# A nanobody against the tail of a tetratricopeptide repeat protein

A tryptophan, the second of an adjacent pair, sat almost at the end of the target, a tetratricopeptide repeat protein from Nostocaceae (possibly just one domain of it). The helices before it offered a mix of charged, polar and aliphatic side chains.

Target sequence: ARDSLGDYQGAIEDYNQAIKLEPNNAYHYNNRGYSRYKLGDYKGATKDYNEAIELNCNDAIIFNNRAMAREKLNDNEGAIKDYNRAIQIKPNYANSYKNKGQLYYGLNNRQDAILNYEQAANLYLNQGDLEQYQKAINKLKKLESPWWRL

Starting nanobody: QVQLQESGGGLVQAGGSLRLSCTVSGRTSSIYILGWFRQAAGKGREFVAAMRVRILLTYHTDSVKGRFTISKDSAKNTMYLQMNSLKPEDTAVYYCAHIDRSNRNRPNENTFNWGQGTQVTVSS

Co-folded model of the target and the binder:
């Protein structure tokens, strides 16, 4: 696993060169944006994701990535809009439901957190991602009251 | 509309096993939770086990953990309660029940749709 700041800085330099050679390739901007995100440059990441989206407006992953950066910048309304756009493009993209659920959890919106974690768990289960399924299940157990015990 | 039909109750010696069945028909896609409750003579209904049907998340009350297992056979639209190591205190009428997805946030007894119940008697 890559976990060095040097790795991300080098990646940015490589994507700078790739952009010079292929300035209309949305993925070069998306990948540079991700490296900036990992270094904590959320404003720079958002600018790169904006450019990537301008070049390719139908990629759910790019909208999900911008949502994550917006969340770090405390633009929760913008983050929700981008997660929703990612879901609109790819309704079976479990990561956006998970990330939206986590955002609502942090906002103390228990009902929307539960709804989004439930959808993420369903998708992860159907897609065979049992590790992410279990993580979503654990969140649901923490969030749900055992109200059915009447 | 969802209809529930229990079966599998009866008399069993302490330490024995029974498997209860709950066959489900109608608009089964609307089910949020499908589960088992029980009511001993002179007492209120108590939760036994349940399943979040869509994501297969299961719950058991503490007194039955390790002894009772909830499961389902989607091809037969049937939920099961496998009851092992039965004790006289497990004697009760066992009810299958469901909660519709539209009522997931409305916790009260009227939210449940109940079956007719099946008697389980555990002799010492």
């Amino acid at each position: 696993a890559r976990d060095s700041l040097g790795d991300y800085q080098g990646a940015i330099e490589d994507y700078n060169q790739a952009i010079k050679l292929e300035p209309n390739n949305a993925y070069h901007y998306n990948n540079r944006g991700y490296s900036r995100y990992k270094l904590g440059d959320y404003k720079g990441a958002t600018k790169d994701y904006n450019e990537a989206i301008e070049l390719n407006c139908n990629d759910a992953i790019i909208f999900n990535n911008r949502a994550m950066a917006r969340e770090k910048l405390n633009d929760n309304e913008g983050a929700i809009k981008d997660y929703n756009r990612a879901i609109q493009i790819k309704p079976n993209y479990a990561n956006s439901y998970k990330n939206k659920g986590q955002l609502y959890y942090g906002l103390n919106n228990r009902q929307d957190a539960i709804l989004n974690y439930e959808q993420a768990a369903n998708l992860y289960l159907n897609q065979g991602d049992l590790e992410q399924y279990q993580k979503a299940i654990n969140k649901l157990k923490k969030l749900e009251s055992p109200w059915w015990r009447l | 509309q969802v209809q529930l039909q229990e079966s599998g109750g009866g008399l069993v010696q302490a330490g024995g096993s029974l498997r209860l069945s709950c066959t489900v028909s109608g608009r089964t896609s609307s089910i949020y939770i499908l589960g088992w409750f029980r009511q001993a003579a002179g007492k209120g209904r108590e939760f036994v086990a349940a399943m979040r049907v869509r994501i297969l998340l299961t719950y058991h009350t503490d007194s039955v953990k390790g002894r009772f297992t909830i499961s389902k056979d989607s091809a037969k639209n049937t939920m099961y309660l496998q009851m092992n190591s039965l004790k006289p205190e497990d004697t009760a009428v066992y009810y299958c029940a469901h909660i519709d997805r539209s009522n997931r946030n409305r916790p009260n007894e009227n939210t449940f749709n109940w079956g007719q119940g099946t008697q389980v008697t555990v002799s010492s």

Every structure and binding outcome here was predicted by computation, and none was measured. Residues are numbered sequentially along each chain, without an antibody scheme.

In the starting model, the nanobody's Ile33, Phe47, Tyr59, Ile99 and Phe112 gathered around that tryptophan, Trp148, while CDR2 lay across the target's helices. Each mutant was made from and compared with the best design so far, called the reference.

## CDR2 at the polar patch

When it came to R54N, predicted binding got worse. Arg54 in CDR2 had hydrogen-bonded to target Gln119, and the mutant could not be placed reliably on the target. Shorter, uncharged asparagine may have lacked the reach for this patch.

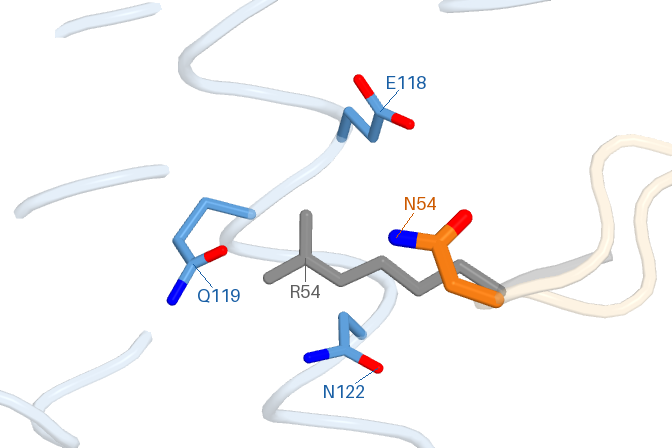
R54N beside target Glu118, Gln119 and Asn122, with the old side chain gray, the new one orange and target residues blue. In every panel, a dashed line is a polar contact in that particular model; the description keeps to bonds found in a majority of the models.

## The CDR3 rim

For E109D, the prediction was no real change in binding. Glu109 in CDR3 had only grazed target Leu150, and aspartate made no lasting contact, so there was probably little to lose.

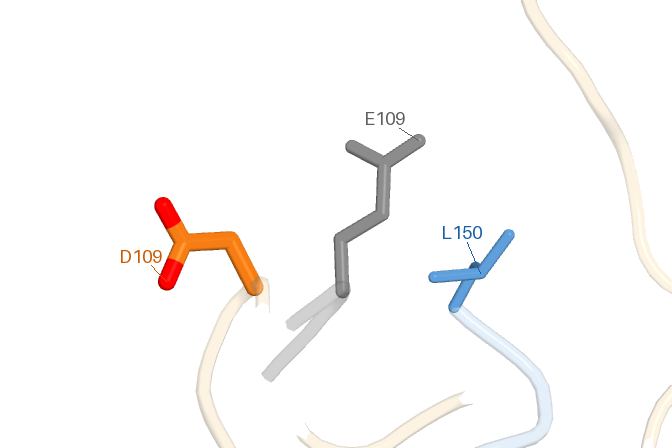
E109D near target Leu150.

With N105V, modelled binding held. Asn105 in CDR3 had brushed target Gln111, whereas valine packed against Gln111 and Leu115. Losses elsewhere, including the hydrogen bond from binder Tyr32 to target Glu144, may have offset that gain.

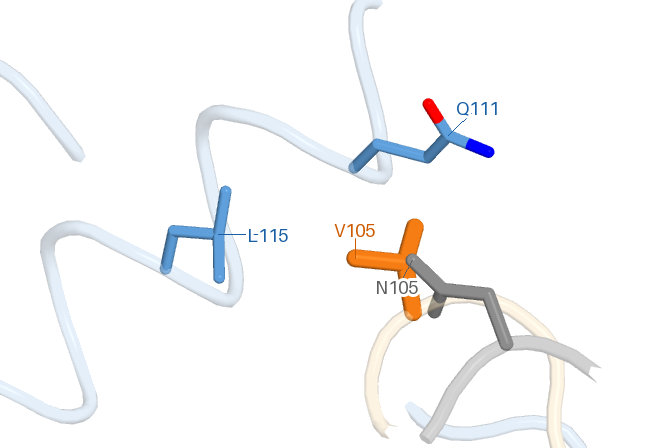
N105V with target Gln111 and Leu115.

## The helical face under CDR2

When Y32E and L57F came together, predicted binding fell. Binder Tyr32 had hydrogen-bonded to target Glu144, and binder Leu57 had rested on target Ile137 and Lys141. No convincing complex emerged. Charge repulsion or a bulky ring could have been responsible.

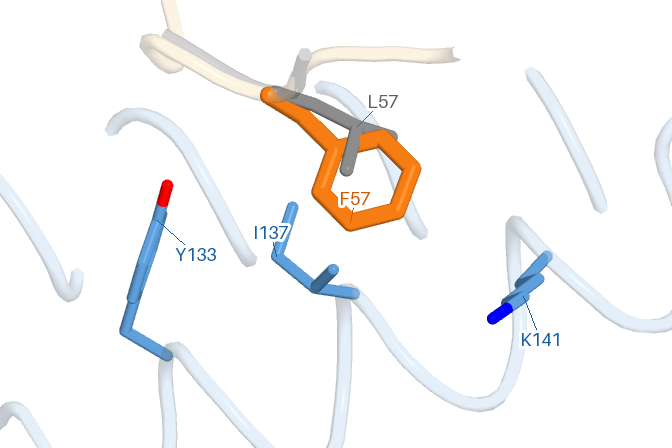
L57F with target Tyr133, Ile137 and Lys141.

The predicted call on L57R was reduced binding, and the model found no dependable arrangement. Arginine gave up leucine's compact hydrophobic shape, which may have mattered against target Ile137 and Lys141.

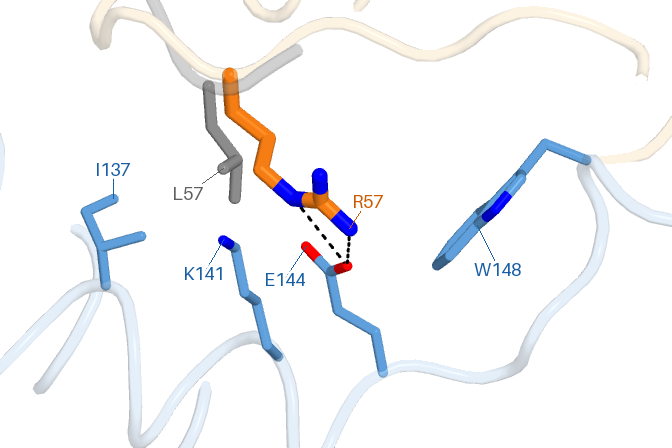
L57R among target Ile137, Lys141, Glu144 and Trp148.

With R52H and L57F, computed binding worsened. Binder Arg52 had formed salt bridges to target Glu118 and Glu144, while Leu57 supplied nonpolar packing. The mutant had no reliable placement, and neither substitution could be blamed alone.

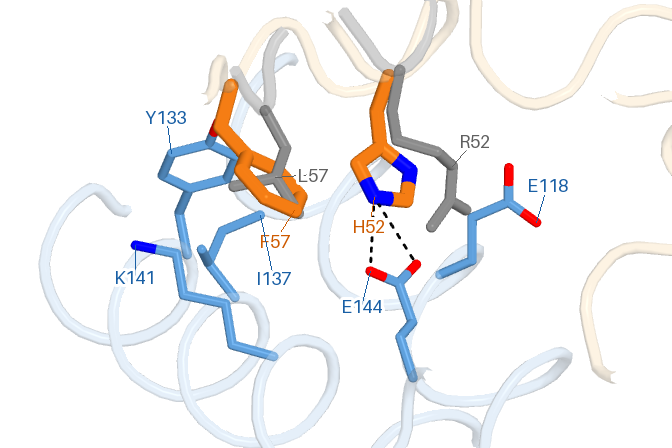
R52H and L57F with target Glu118, Tyr133, Ile137, Lys141 and Glu144.

As for L57I, predicted binding got worse. Even this isomer of leucine left the complex uncertain, suggesting that the fit on target Ile137 and Lys141 depended on shape as well as greasiness.

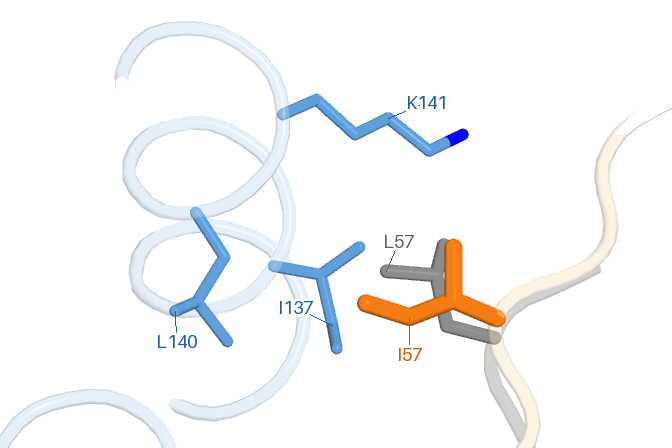
L57I against target Ile137, Leu140 and Lys141.

For L57E with Y59R, the prediction was about the same binding. Binder Glu57 left target Ile137 and Lys141 to pack on and hydrogen-bond with Trp147. Binder Arg59 lay against both target tryptophans but lacked tyrosine's hydrogen bond to Glu144. This different arrangement may have compensated for losing leucine, but the starting design remained the reference.

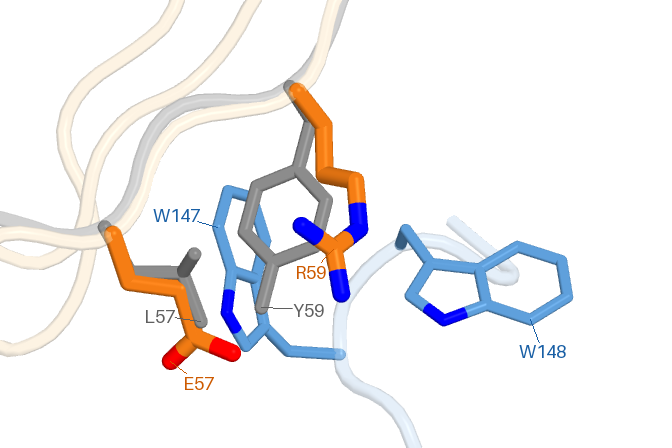
L57E and Y59R at target Trp147 and Trp148, with the old binder laid onto the new pose.

## Around the tryptophans and the tail

With Y59W and N103V, modelled binding worsened. Binder Tyr59 had hydrogen-bonded to target Glu144 and packed on Trp148, while binder Asn103 had only skimmed Trp147. No trustworthy complex resulted. Losing the tyrosine hydroxyl was a plausible cause, though it was not tested alone.

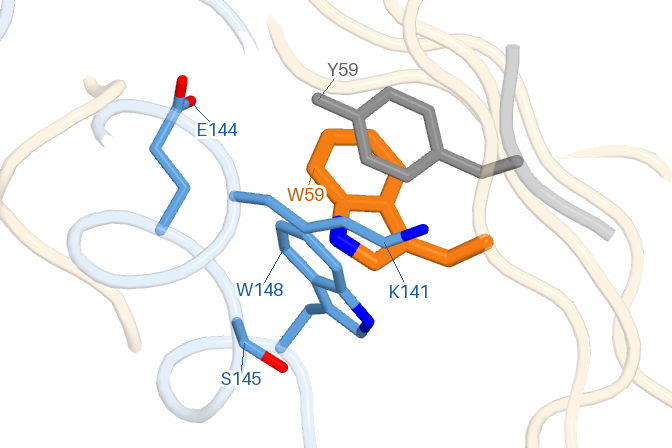
Y59W with target Lys141, Glu144, Ser145 and Trp148.

When it came to E109Y, predicted binding stayed where it was. The tyrosine packed on target Leu150, which glutamate had hardly reached, and its backbone hydrogen-bonded to that of target Trp147. Extra contact with the tail was apparently not enough.

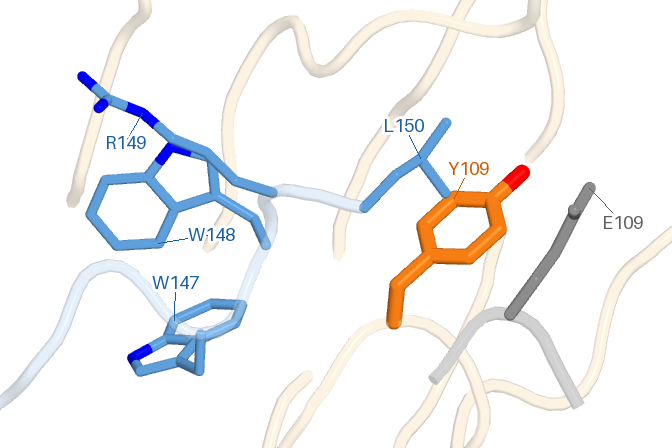
E109Y beside target Trp147, Trp148, Arg149 and Leu150.

The predicted call on R104S with E109V was enhanced binding, and this mutant became the reference. Binder Ser104 gave up arginine's packing on target Leu115, while binder Val109 settled against target Leu150. In CDR1, Tyr32 switched its hydrogen bond from target Glu144 to Glu118. Trimming long, charged side chains may have helped CDR3 settle, but neither substitution could take sole credit.

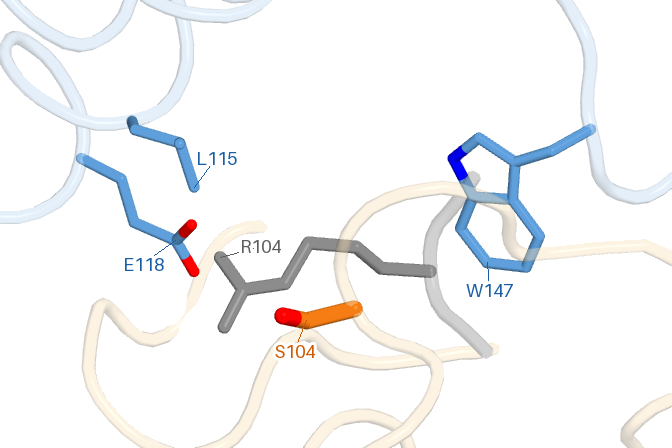
R104S with target Leu115, Glu118 and Trp147.

## The middle of CDR3

With N103S, computed binding worsened. Neither side chain held a stable contact, so nothing local explained the result. Elsewhere, binder Val109 left target Leu150 and binder Tyr32 lost its hydrogen bond to target Glu118, although CDR3 gained salt bridges.

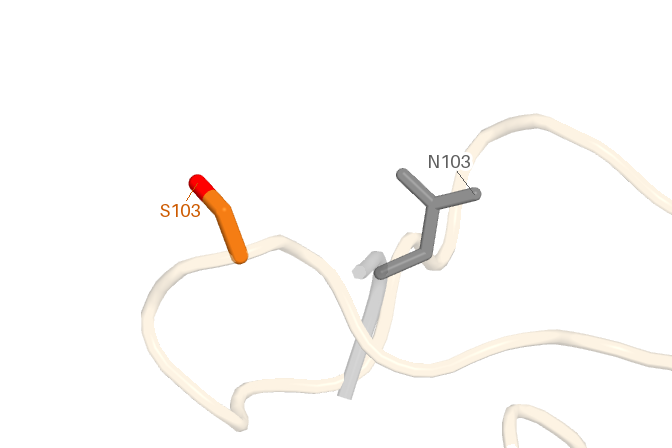
N103S, with the old binder laid onto the new pose and no target residue close enough to draw.

As for S102R, predicted binding stayed level. Neither serine nor arginine engaged the target steadily, and the substitution was not kept.

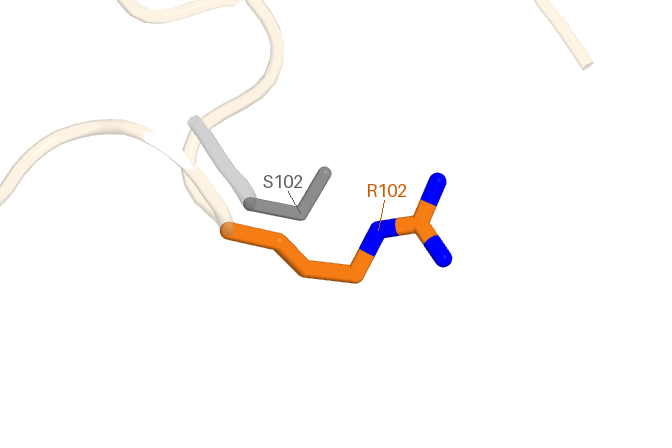
S102R, with no target residue near enough to show.

## CDR1 and its neighbours

For I33P, the prediction was enhanced binding, making this the new reference. Proline packed on target Trp147 as isoleucine had, but its neighbours shifted. Binder Ile31 gained packing on target Leu115 and Glu118. Binder Tyr32 let go of that glutamate, and binder Arg52 traded its salt bridge there for packing. Proline restricts the backbone, so it may have favored a better-fitting loop shape.

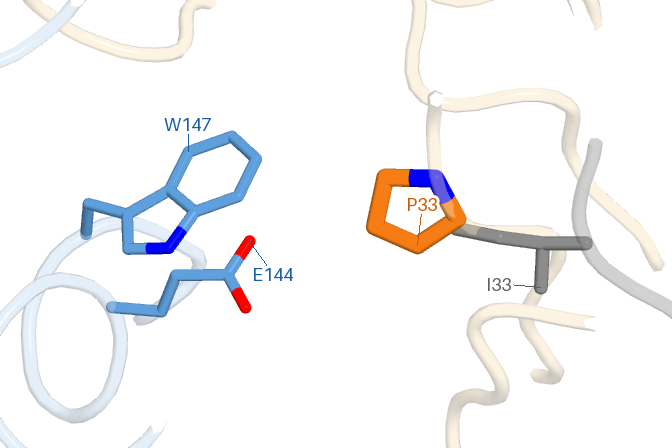
I33P near target Glu144 and Trp147.

## CDR2 across the helices

With L57S, modelled binding worsened. Binder Leu57 had nestled against target Ile137, Leu140 and Lys141, whereas serine only grazed Tyr133 and Ile137. Binder Tyr59 also lost its hold on target Glu144. A small polar side chain probably could not cover this patch.

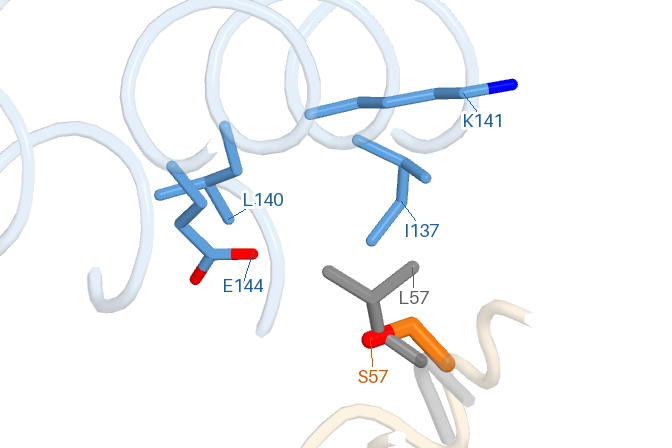
L57S with target Ile137, Leu140, Lys141 and Glu144.

When it came to R54G with S104R, predicted binding got worse. In the reference, binder Arg54 made a salt bridge to target Glu118, hydrogen-bonded to Gln119 and packed on Asn122. Glycine managed only a backbone hydrogen bond to Asn122. The restored binder Arg104 packed on target Gln111, replacing serine's backbone hydrogen bond. The result agreed with R54N, though either substitution could have contributed.

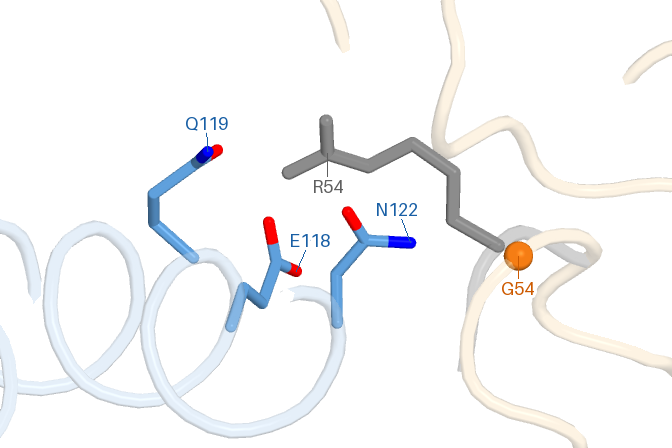
R54G beside target Glu118, Gln119 and Asn122.

The predicted call on R52H alone was enhanced binding, and it was carried forward. Binder Arg52 had packed on target Glu118 and formed a salt bridge with Glu144. Histidine hydrogen-bonded to and packed on Glu144, and binder Arg101 gained packing there too. The compact ring may have made room around that glutamate. Its earlier, poorer showing could have reflected the accompanying L57F or the different reference.

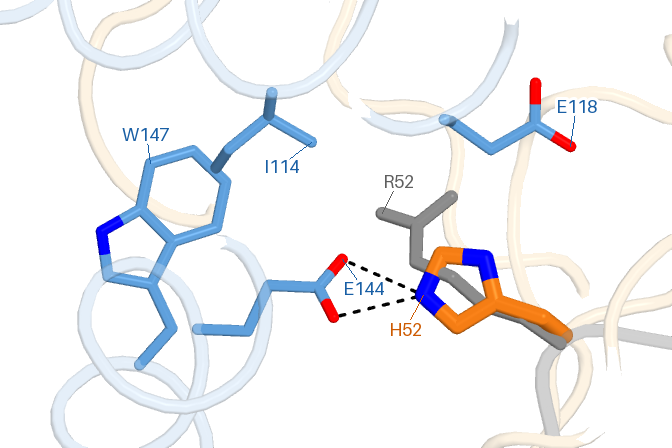
R52H with target Ile114, Glu118, Glu144 and Trp147.

## The whole interface

The best design combined I33P, R52H, R104S and E109V. Its predicted binding was far better than the starting nanobody's, with moderate confidence in the modelled interface.

Final sequence: QVQLQESGGGLVQAGGSLRLSCTVSGRTSSIYPLGWFRQAAGKGREFVAAMHVRILLTYHTDSVKGRFTISKDSAKNTMYLQMNSLKPEDTAVYYCAHIDRSNSNRPNVNTFNWGQGTQVTVSS

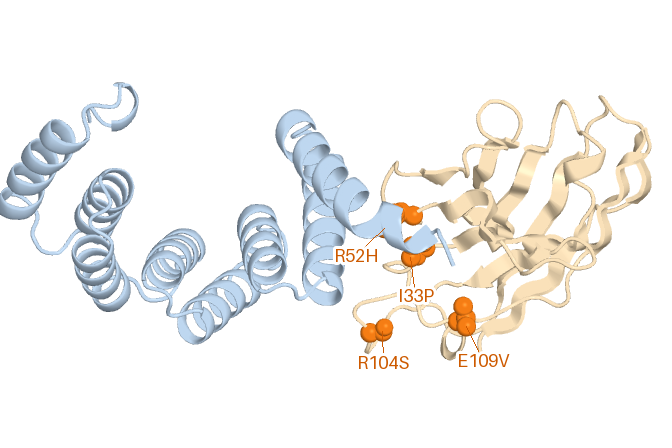
The final complex, with the target pale blue, the binder pale orange and side chains that differ from the start as orange spheres.

The predictions favored nonpolar cover for the target's tail. Binder Pro33, Phe47, Ala50, Tyr59 and Ile99 surrounded target Trp148, and binder Pro107 lay on target Trp147 and Leu150. On the helices, binder Ile55 and Leu57 covered the patch around target Ile137, while binder Ile31 and Tyr32 covered target Leu115.

They also favored well-placed partners for the target's glutamates: a long, positive Arg54 for Glu118, and His52, Tyr59 and Arg101 for Glu144. In CDR3, small Ser104 and nonpolar Val109 were favored as a pair, although the valine was not among the final contacts.

The changes to avoid, by these predictions, were shortening binder Arg54, swapping binder Asn103 for serine, and replacing binder Leu57 on its own, even with isoleucine. Simply adding packing at the CDR3 rim brought no predicted gain.